Client: How does this nanobody sit on its target, an ArsR/SmtB family transcription factor from Sphingomonadales?

Target: MMETKWLIEAASAIAQSTRMRVVESLAAEGPAGLPAGELAALVGTPPNTMSTHLAILARAGMVASDREGKVVRYRLLPDILRAMAEQLTSIADAAVVVTSDLSKAVPAV

Starting binder: QVQLQESGGGLVQPGGSLRLSCAASGSVSDIYSMGWYRQPPGKQREWVATILDSGMPIYADSVKGRFAISRDNAKNTVYLQMNDLKPEDTAVYYCNAITPDGRSWGQGTQVTVSS

Predicted structure:
């Protein structure tokens, strides 16, 4: 019915205010992404603290960096976020489906 | 830097199975996660599955229950076991690794599911 372990690990990666702001900022930037320093300034976090947050998100498969000459840019990888949303929707939908099963006889146990 | 080499593609009938391999070399201790993408004919590359550094597998809905991703840490190799293959699974399959320095891609391996 539900896969909970991967969802917990993925949710833990974004269950922190700075990391959620990083995700939102990169989403707003789109495919171009942002340099790490610009991202740190935008979110208002010291660079070494930002490096730690970016590593957590990268280990969860949610961001990746690319080097363009001397500049390293971070981009949002939307696939796992999309998978999380689909699973959460499925959980919510399961709560509604219970009434449709009342049309069948169910033995008392 | 990390170099990736895929293998295991081929032609298979609907309902059949294939096992893809992706061997990583170079700076393999830096790998945060590995995964598989595929590009069906005439379509954009799409995500299939990821295995995190923790060993946690994550799947696209279209392959859940049919595909299994796993990793052999001793060989720095990631596998994609593909069962109950369908014509829609026909694609070039690419291995991917995420590192602190960016993403690395393999050259791809063709999977064709046809009668």
């Amino acid at each position: 019915m539900m896969e909970t372990k991967w969802l917990i690990e993925a949710a833990s990666a974004i269950a922190q205010s700075t990391r959620m702001r990083v995700v939102e900022s990169l989403a707003a930037e789109g495919p171009a992404g942002l340099p790490a320093g610009e991202l740190a300034a935008l979110v208002g976090t010291p660079p070494n603290t930002m490096s730690t947050h970016l590593a957590i998100l990268a280990r969860a498969g949610m961001v990746a960096s690319d080097r363009e000459g001397k500049v390293v840019r971070y981009r949002l990888l939307p696939d796992i976020l999309r998978a999380m949303a689909e699973q959460l929707t499925s959980i919510a939908d399961a709560a509604v489906v219970v009434t449709s099963d009342l049309s069948k006889a169910v033995p008392a146990v | 830097q990390v170099q990736l080499q895929e293998s295991g593609g081929g032609l298979v009938q609907p309902g059949g199975s294939l096992r893809l391999s992706c061997a990583a070399s170079g700076s393999v201790s830096d790998i945060y996660s590995m995964g598989w993408y595929r590009q069906p004919p005439g379509k954009q590359r799409e995500w299939v599955a990821t295995i995190l550094d923790s060993g946690m597998p994550i799947y696209a809905d279209s392959v859940k229950g049919r595909f299994a991703i796993s990793r052999d840490n001793a060989k720095n190799t990631v596998y994609l076991q593909m069962n109950d293959l369908k014509p829609e699974d026909t694609a070039v399959y690419y291995c991917n690794a995420i590192t602190p320095d960016g993403r690395s891609w393999g050259q791809g391996t063709q999977v064709t599911v046809s009668s």

Consultant: Every structure and outcome here is a computed prediction, not a measurement. Numbering runs sequentially along each chain.

The binder's CDR1 lays Tyr32 against target Ala58 and Arg59. CDR2 reaches target Lys5, Trp6, Glu9 and Arg59, while CDR3 follows the target strand around Ser65. Framework residues Tyr37 and Trp47 meet the target helix carrying Asp79.

Client: What do the binder substitutions Asp53Glu and Arg103Glu do?

Consultant: Together they are predicted to boost binding, making this the incumbent, or best design so far. Position 53 keeps its salt bridge to target Arg59. Position 103 switches partners from target Asp66 to Arg75, and binder Asp101 gains a bridge to target Arg67. Acidic groups seem to suit these arginines, though neither substitution is isolated.

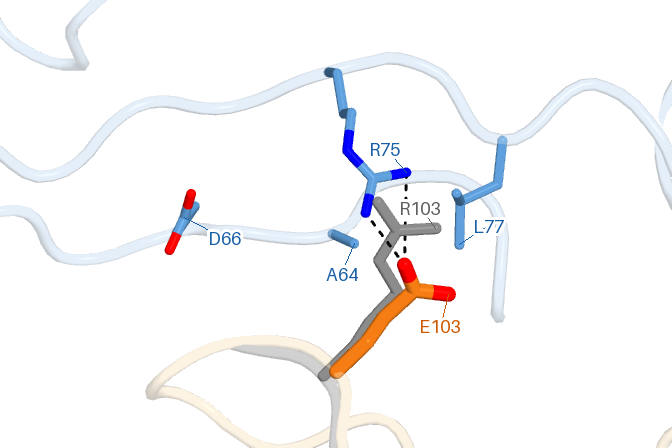
Arg103Glu beside target Ala64, Asp66, Arg75 and Leu77, with the old side chain gray, the new orange and target residues blue. Throughout, dashed lines are the polar contacts of just the one model drawn; only those that persist from model to model count as bonds in the text.

Client: What about Met56Phe with Ile58Met?

Consultant: That trial ranks far lower. Met56 and Ile58 both rested against target Trp6, and the variant has no reliable placement. A rigid ring may fit poorly there, but either substitution could be responsible.

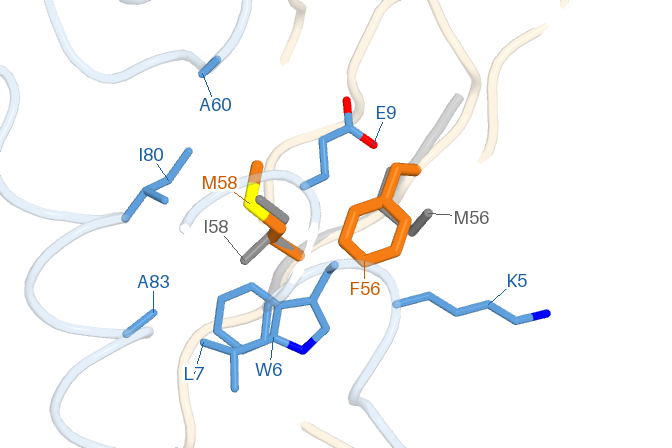
Met56Phe and Ile58Met, laid onto the earlier pose, near target Lys5, Trp6 and Ile80.

Client: And Met56Ser alone?

Consultant: Predicted binding is stronger, and this becomes the incumbent. Methionine lay against target Lys5 and Trp6. Serine keeps the Trp6 contact and adds a hydrogen bond to target Glu9, suggesting that a small hydroxyl suits this carboxylate better than a long, greasy chain.

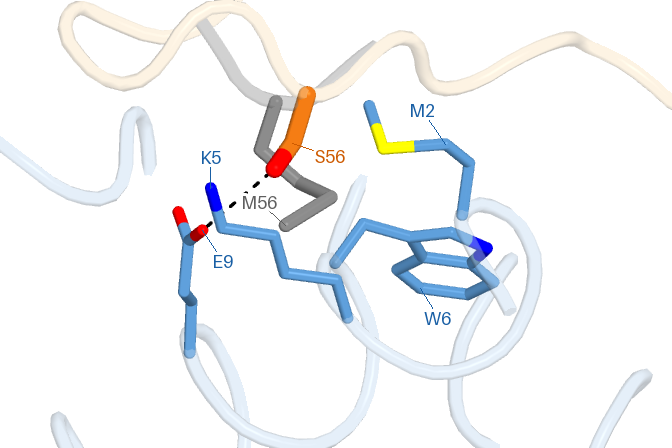
Met56Ser beside target Met2, Lys5, Trp6 and Glu9.

Client: How do Thr50Asn and Ser54Glu fare?

Consultant: They are expected to hurt badly. Thr50 only grazed target Ile80, while Ser54 hydrogen-bonded to target Glu9. No dependable pose emerges, possibly because Glu54 brings a negative charge toward another.

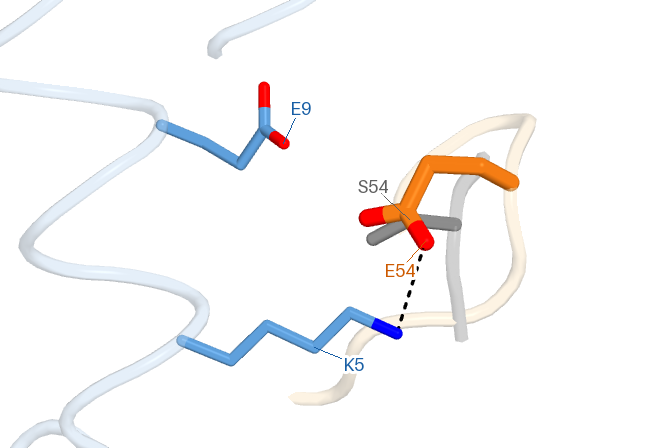
Ser54Glu beside target Lys5 and Glu9.

Client: What happens with Tyr32Asp?

Consultant: Predicted binding is much weaker. The ring's packing against target Ala58 and Arg59 disappears, and the binder docks differently, with Asp32 pairing with target Arg19. The ring probably helps anchor the original arrangement.

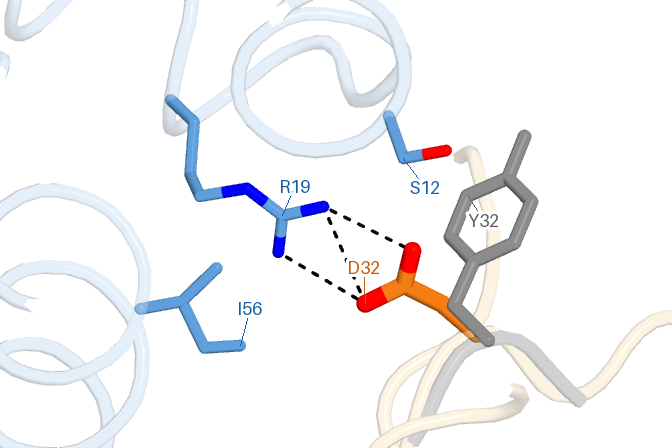
Tyr32Asp, with the old binder laid onto the new pose, near target Ser12, Arg19 and Ile56.

Client: And Tyr32Val?

Consultant: It ranks far below the incumbent. Valine still meets target Ala58 and Arg59, but a short branched chain likely covers them less well than a ring. Other contacts rearrange too, with binder Gly102 losing its backbone hydrogen bond to target Ser65.

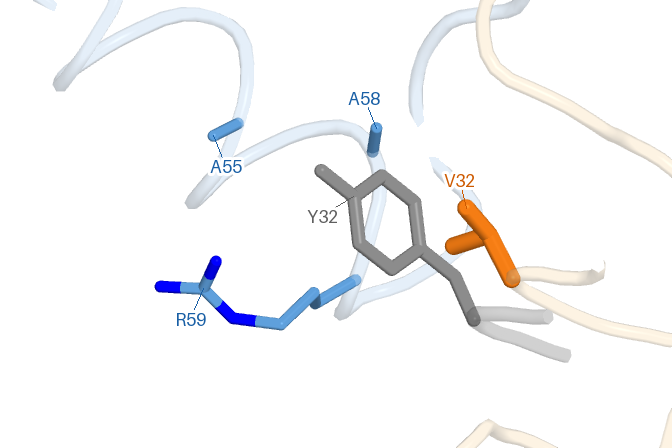
Tyr32Val beside target Ala55, Ala58 and Arg59.

Client: What of Gly102Leu with Glu103Asp?

Consultant: The pair is predicted to diminish binding sharply. Position 102 keeps its bond to target Ser65 and adds packing against target Asp66, while position 103 still bridges to target Arg75. The contacts don't explain the drop.

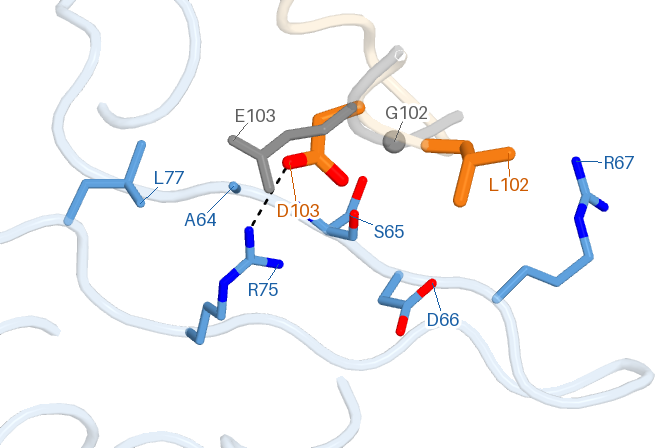
Glu103Asp and Gly102Leu near target Ala64, Ser65, Asp66 and Arg75.

Client: How about Tyr32Arg and Pro100Ile?

Consultant: Predicted binding falls steeply. Tyr32 lay against target Arg59 and Pro100's backbone bonded to target Ser65, but the variant cannot be placed with confidence. Repulsion between arginines or loss of proline's rigidity could contribute.

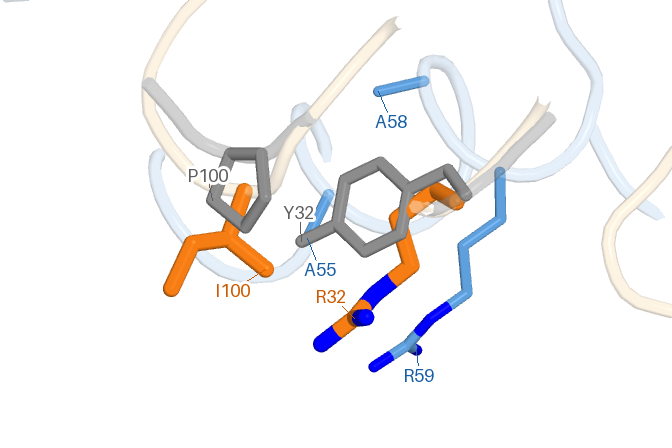
Tyr32Arg and Pro100Ile, with target Ala55, Ala58 and Arg59.

Client: What comes of Tyr32Trp, Leu52Phe, Ile58Gly and Gly102Asp together?

Consultant: This trial ranks much lower. Trp32 extends to target Ala55, and Phe52 adds target Trp6 and Ala10. However, Gly58 gives up isoleucine's packing against target Trp6 and Ile80, and Asp102 loses the bond to target Ser65. Those losses may outweigh the added aromatic surface.

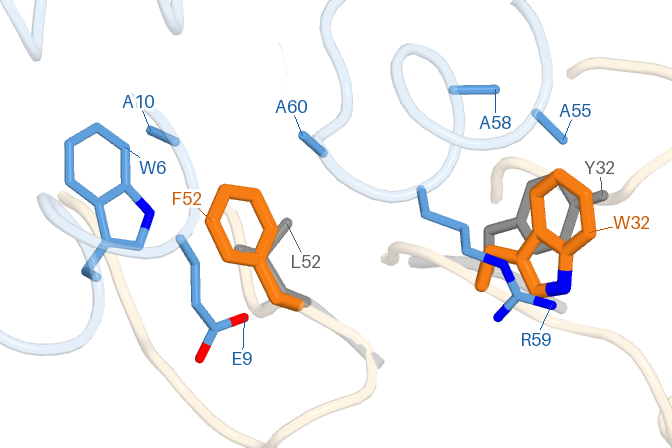
Leu52Phe and Tyr32Trp near target Trp6, Glu9, Ala55 and Arg59.

Client: And Tyr32Gln with Asp101Glu?

Consultant: They are expected to hurt considerably. Gln32 retains tyrosine's partners, but Glu101 loses aspartate's salt bridge to target Arg67, and the pose shifts. Keeping a charge does not guarantee keeping its pairing.

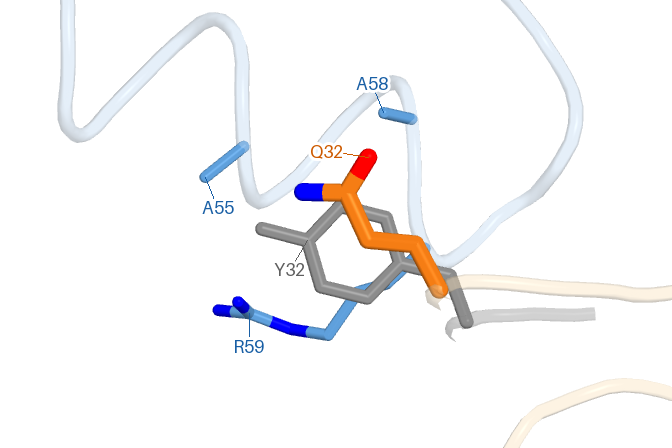
Tyr32Gln beside target Ala55, Ala58 and Arg59.

Client: What do Gly55Pro and Ser56Met do?

Consultant: Predicted binding is far weaker. Methionine lies against target Glu9 without serine's hydrogen bond, undoing the earlier gain. Position 55 has no stable target contact either way, though proline might strain the loop.

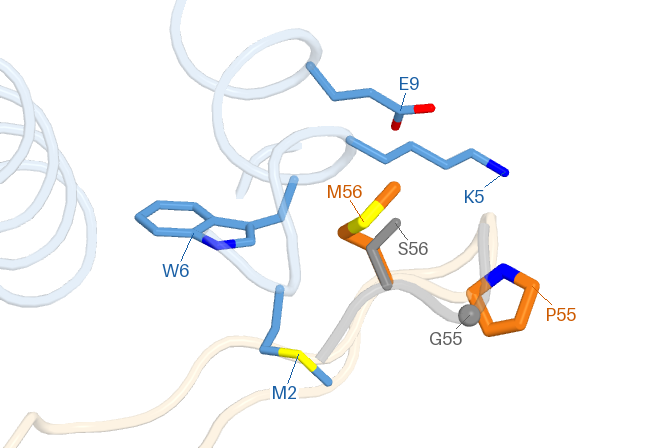
Ser56Met and Gly55Pro near target Lys5, Trp6 and Glu9.

Client: How about Ser54Asn, Ser56Gly, Ile58Leu and Ile98Leu?

Consultant: That combination ranks far lower. Both serines hydrogen-bonded to target Glu9, Ile58 lay against target Trp6 and Ile80, and Ile98 made only glancing contacts. Replacing both hydroxyls is a plausible cost, but there is no trustworthy pose to check.

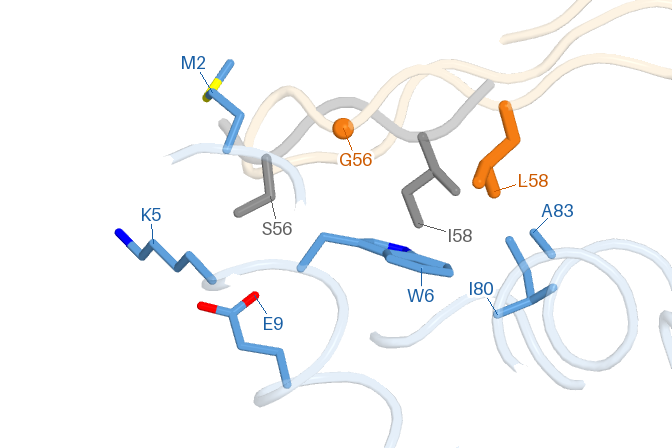
Ile58Leu and Ser56Gly near target Trp6, Glu9 and Ile80.

Client: And Ser54Ala by itself?

Consultant: It is predicted to diminish binding. Alanine merely brushes target Lys5 and Glu9, and the hydrogen bond to Glu9 is gone. Since only a hydroxyl is removed, that bond appears to matter.

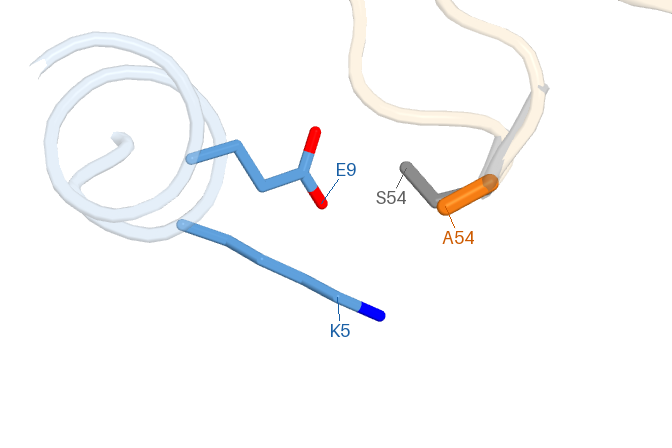
Ser54Ala beside target Lys5 and Glu9.

Client: What about Leu52Phe with Ser56Arg?

Consultant: They are expected to hurt greatly. Leu52 sat against target Glu9 and Ala60, with Ser56 bonding to that glutamate, and the variant finds no convincing pose. Arginine could pair with an acid in principle, but these larger side chains may crowd the site.

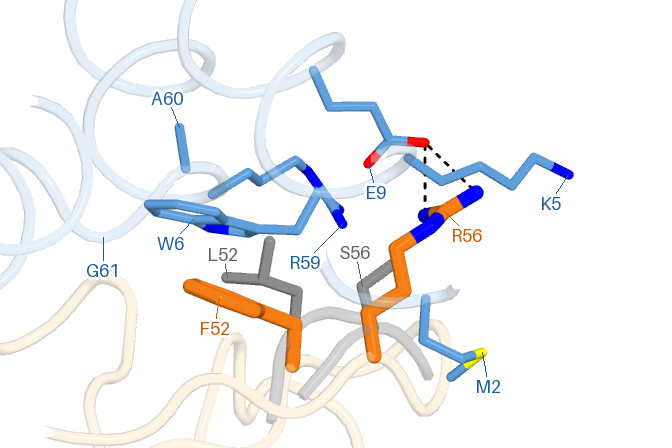
Leu52Phe and Ser56Arg near target Trp6, Glu9 and Ala60.

Client: How does Ile98Thr fare?

Consultant: It ranks lower. Isoleucine skimmed target Ala58, Gly61, Val63 and Leu77, whereas threonine holds no lasting contact. Light hydrophobic cover seems useful here, since new backbone bonds elsewhere in CDR3 don't compensate.

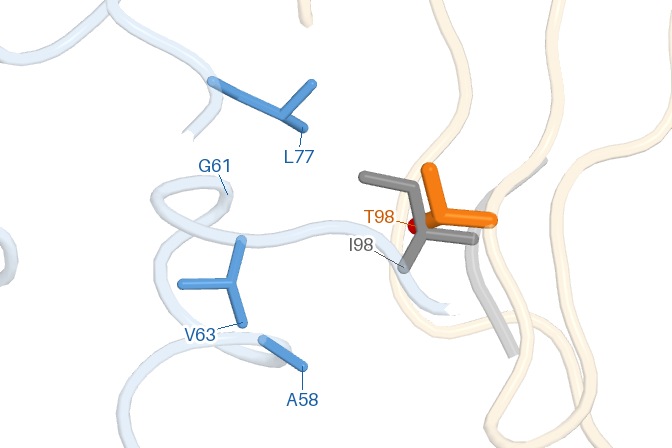
Ile98Thr near target Ala58, Gly61, Val63 and Leu77.

Client: And Glu53Asp with Ser56Gly?

Consultant: Predicted binding is weaker. The salt bridge to target Arg59 and position 56's hydrogen bond to target Glu9 both vanish. Aspartate made that bridge in the starting design, so its shorter reach is unlikely to be the whole explanation.

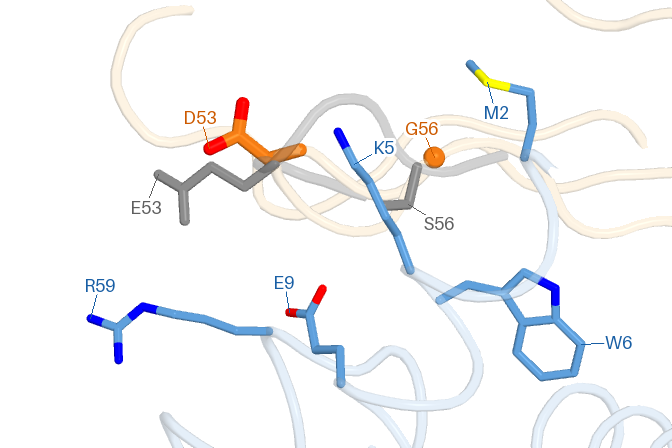
Ser56Gly and Glu53Asp near target Trp6, Glu9 and Arg59.

Client: What happens with Leu52Tyr, Ser56Ile, Gly102Ser and Glu103Arg?

Consultant: The set is predicted to diminish binding severely. It removes the groups that bonded to target Glu9 from position 56 and target Arg75 from position 103, and adds bulk where Leu52 met target Ala60. The placement is uncertain, and the effects cannot be separated.

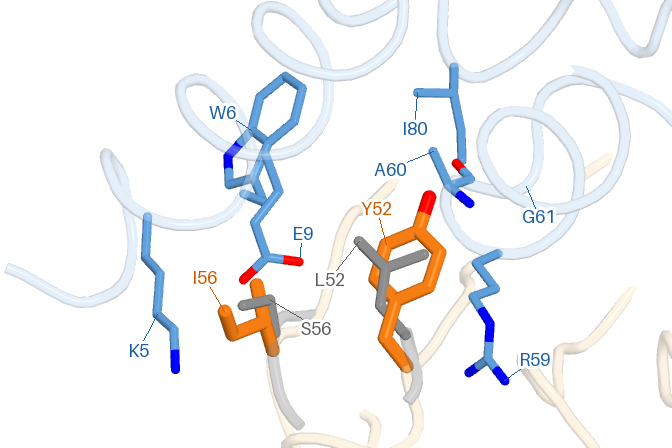
Leu52Tyr and Ser56Ile, laid onto the earlier pose, near target Trp6, Glu9 and Ala60.

Client: What about Tyr32Trp, Pro57Arg, Thr99Gln and Gly102Tyr?

Consultant: This trial ranks higher and becomes the incumbent. Trp32 adds target Ala55 to tyrosine's contacts. Tyr102 trades glycine's backbone bond to target Ser65 for packing against target Arg67, which also gains a backbone bond with binder Asp101. Positions 57 and 99 still only graze the target. The aromatics are plausible contributors, but no substitution earns the credit alone.

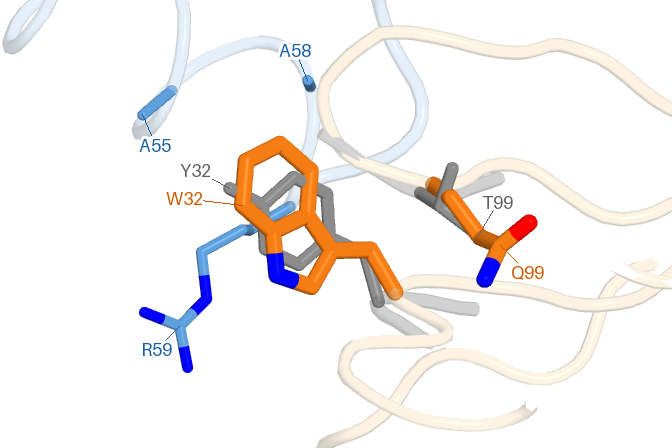
Tyr32Trp and Thr99Gln, with target Ala55, Ala58 and Arg59.

Client: Which design is best overall?

Consultant: That one, with predicted binding far stronger than at the start. It carries Tyr32Trp, Asp53Glu, Met56Ser, Pro57Arg, Thr99Gln, Gly102Tyr and Arg103Glu.

Final binder: QVQLQESGGGLVQPGGSLRLSCAASGSVSDIWSMGWYRQPPGKQREWVATILESGSRIYADSVKGRFAISRDNAKNTVYLQMNDLKPEDTAVYYCNAIQPDYESWGQGTQVTVSS

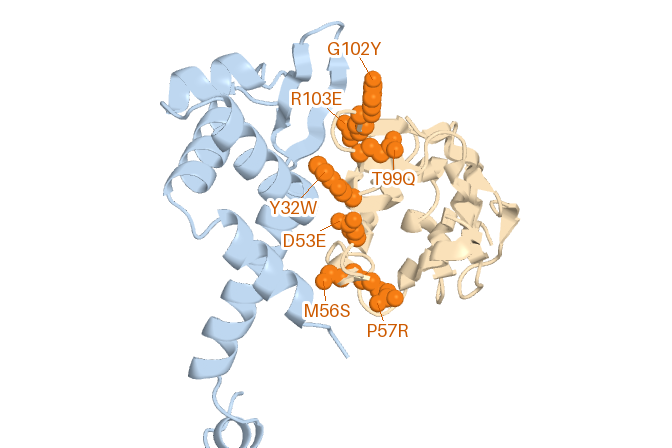
The final complex, target pale blue and binder pale orange, with side chains that differ from the start as orange spheres.

Client: So what does this target want from a binder?

Consultant: The predictions favor a large aromatic at binder position 32, over target Ala58 and Arg59, and small hydroxyls at binder positions 54 and 56, bonding to target Glu9. They favor the binder acids Glu53, Asp101 and Glu103 facing target Arg59, Arg67 and Arg75, and accommodate binder Tyr102, though that evidence comes from combined substitutions. Binder Leu52, Ile58 and Ile98 supply aliphatic contact that seems worth keeping.

They argue against small or charged residues at binder position 32, removing either serine's hydroxyl, and a polar threonine at 98. More tentatively, they disfavor extra bulk at binder positions 52 and 56.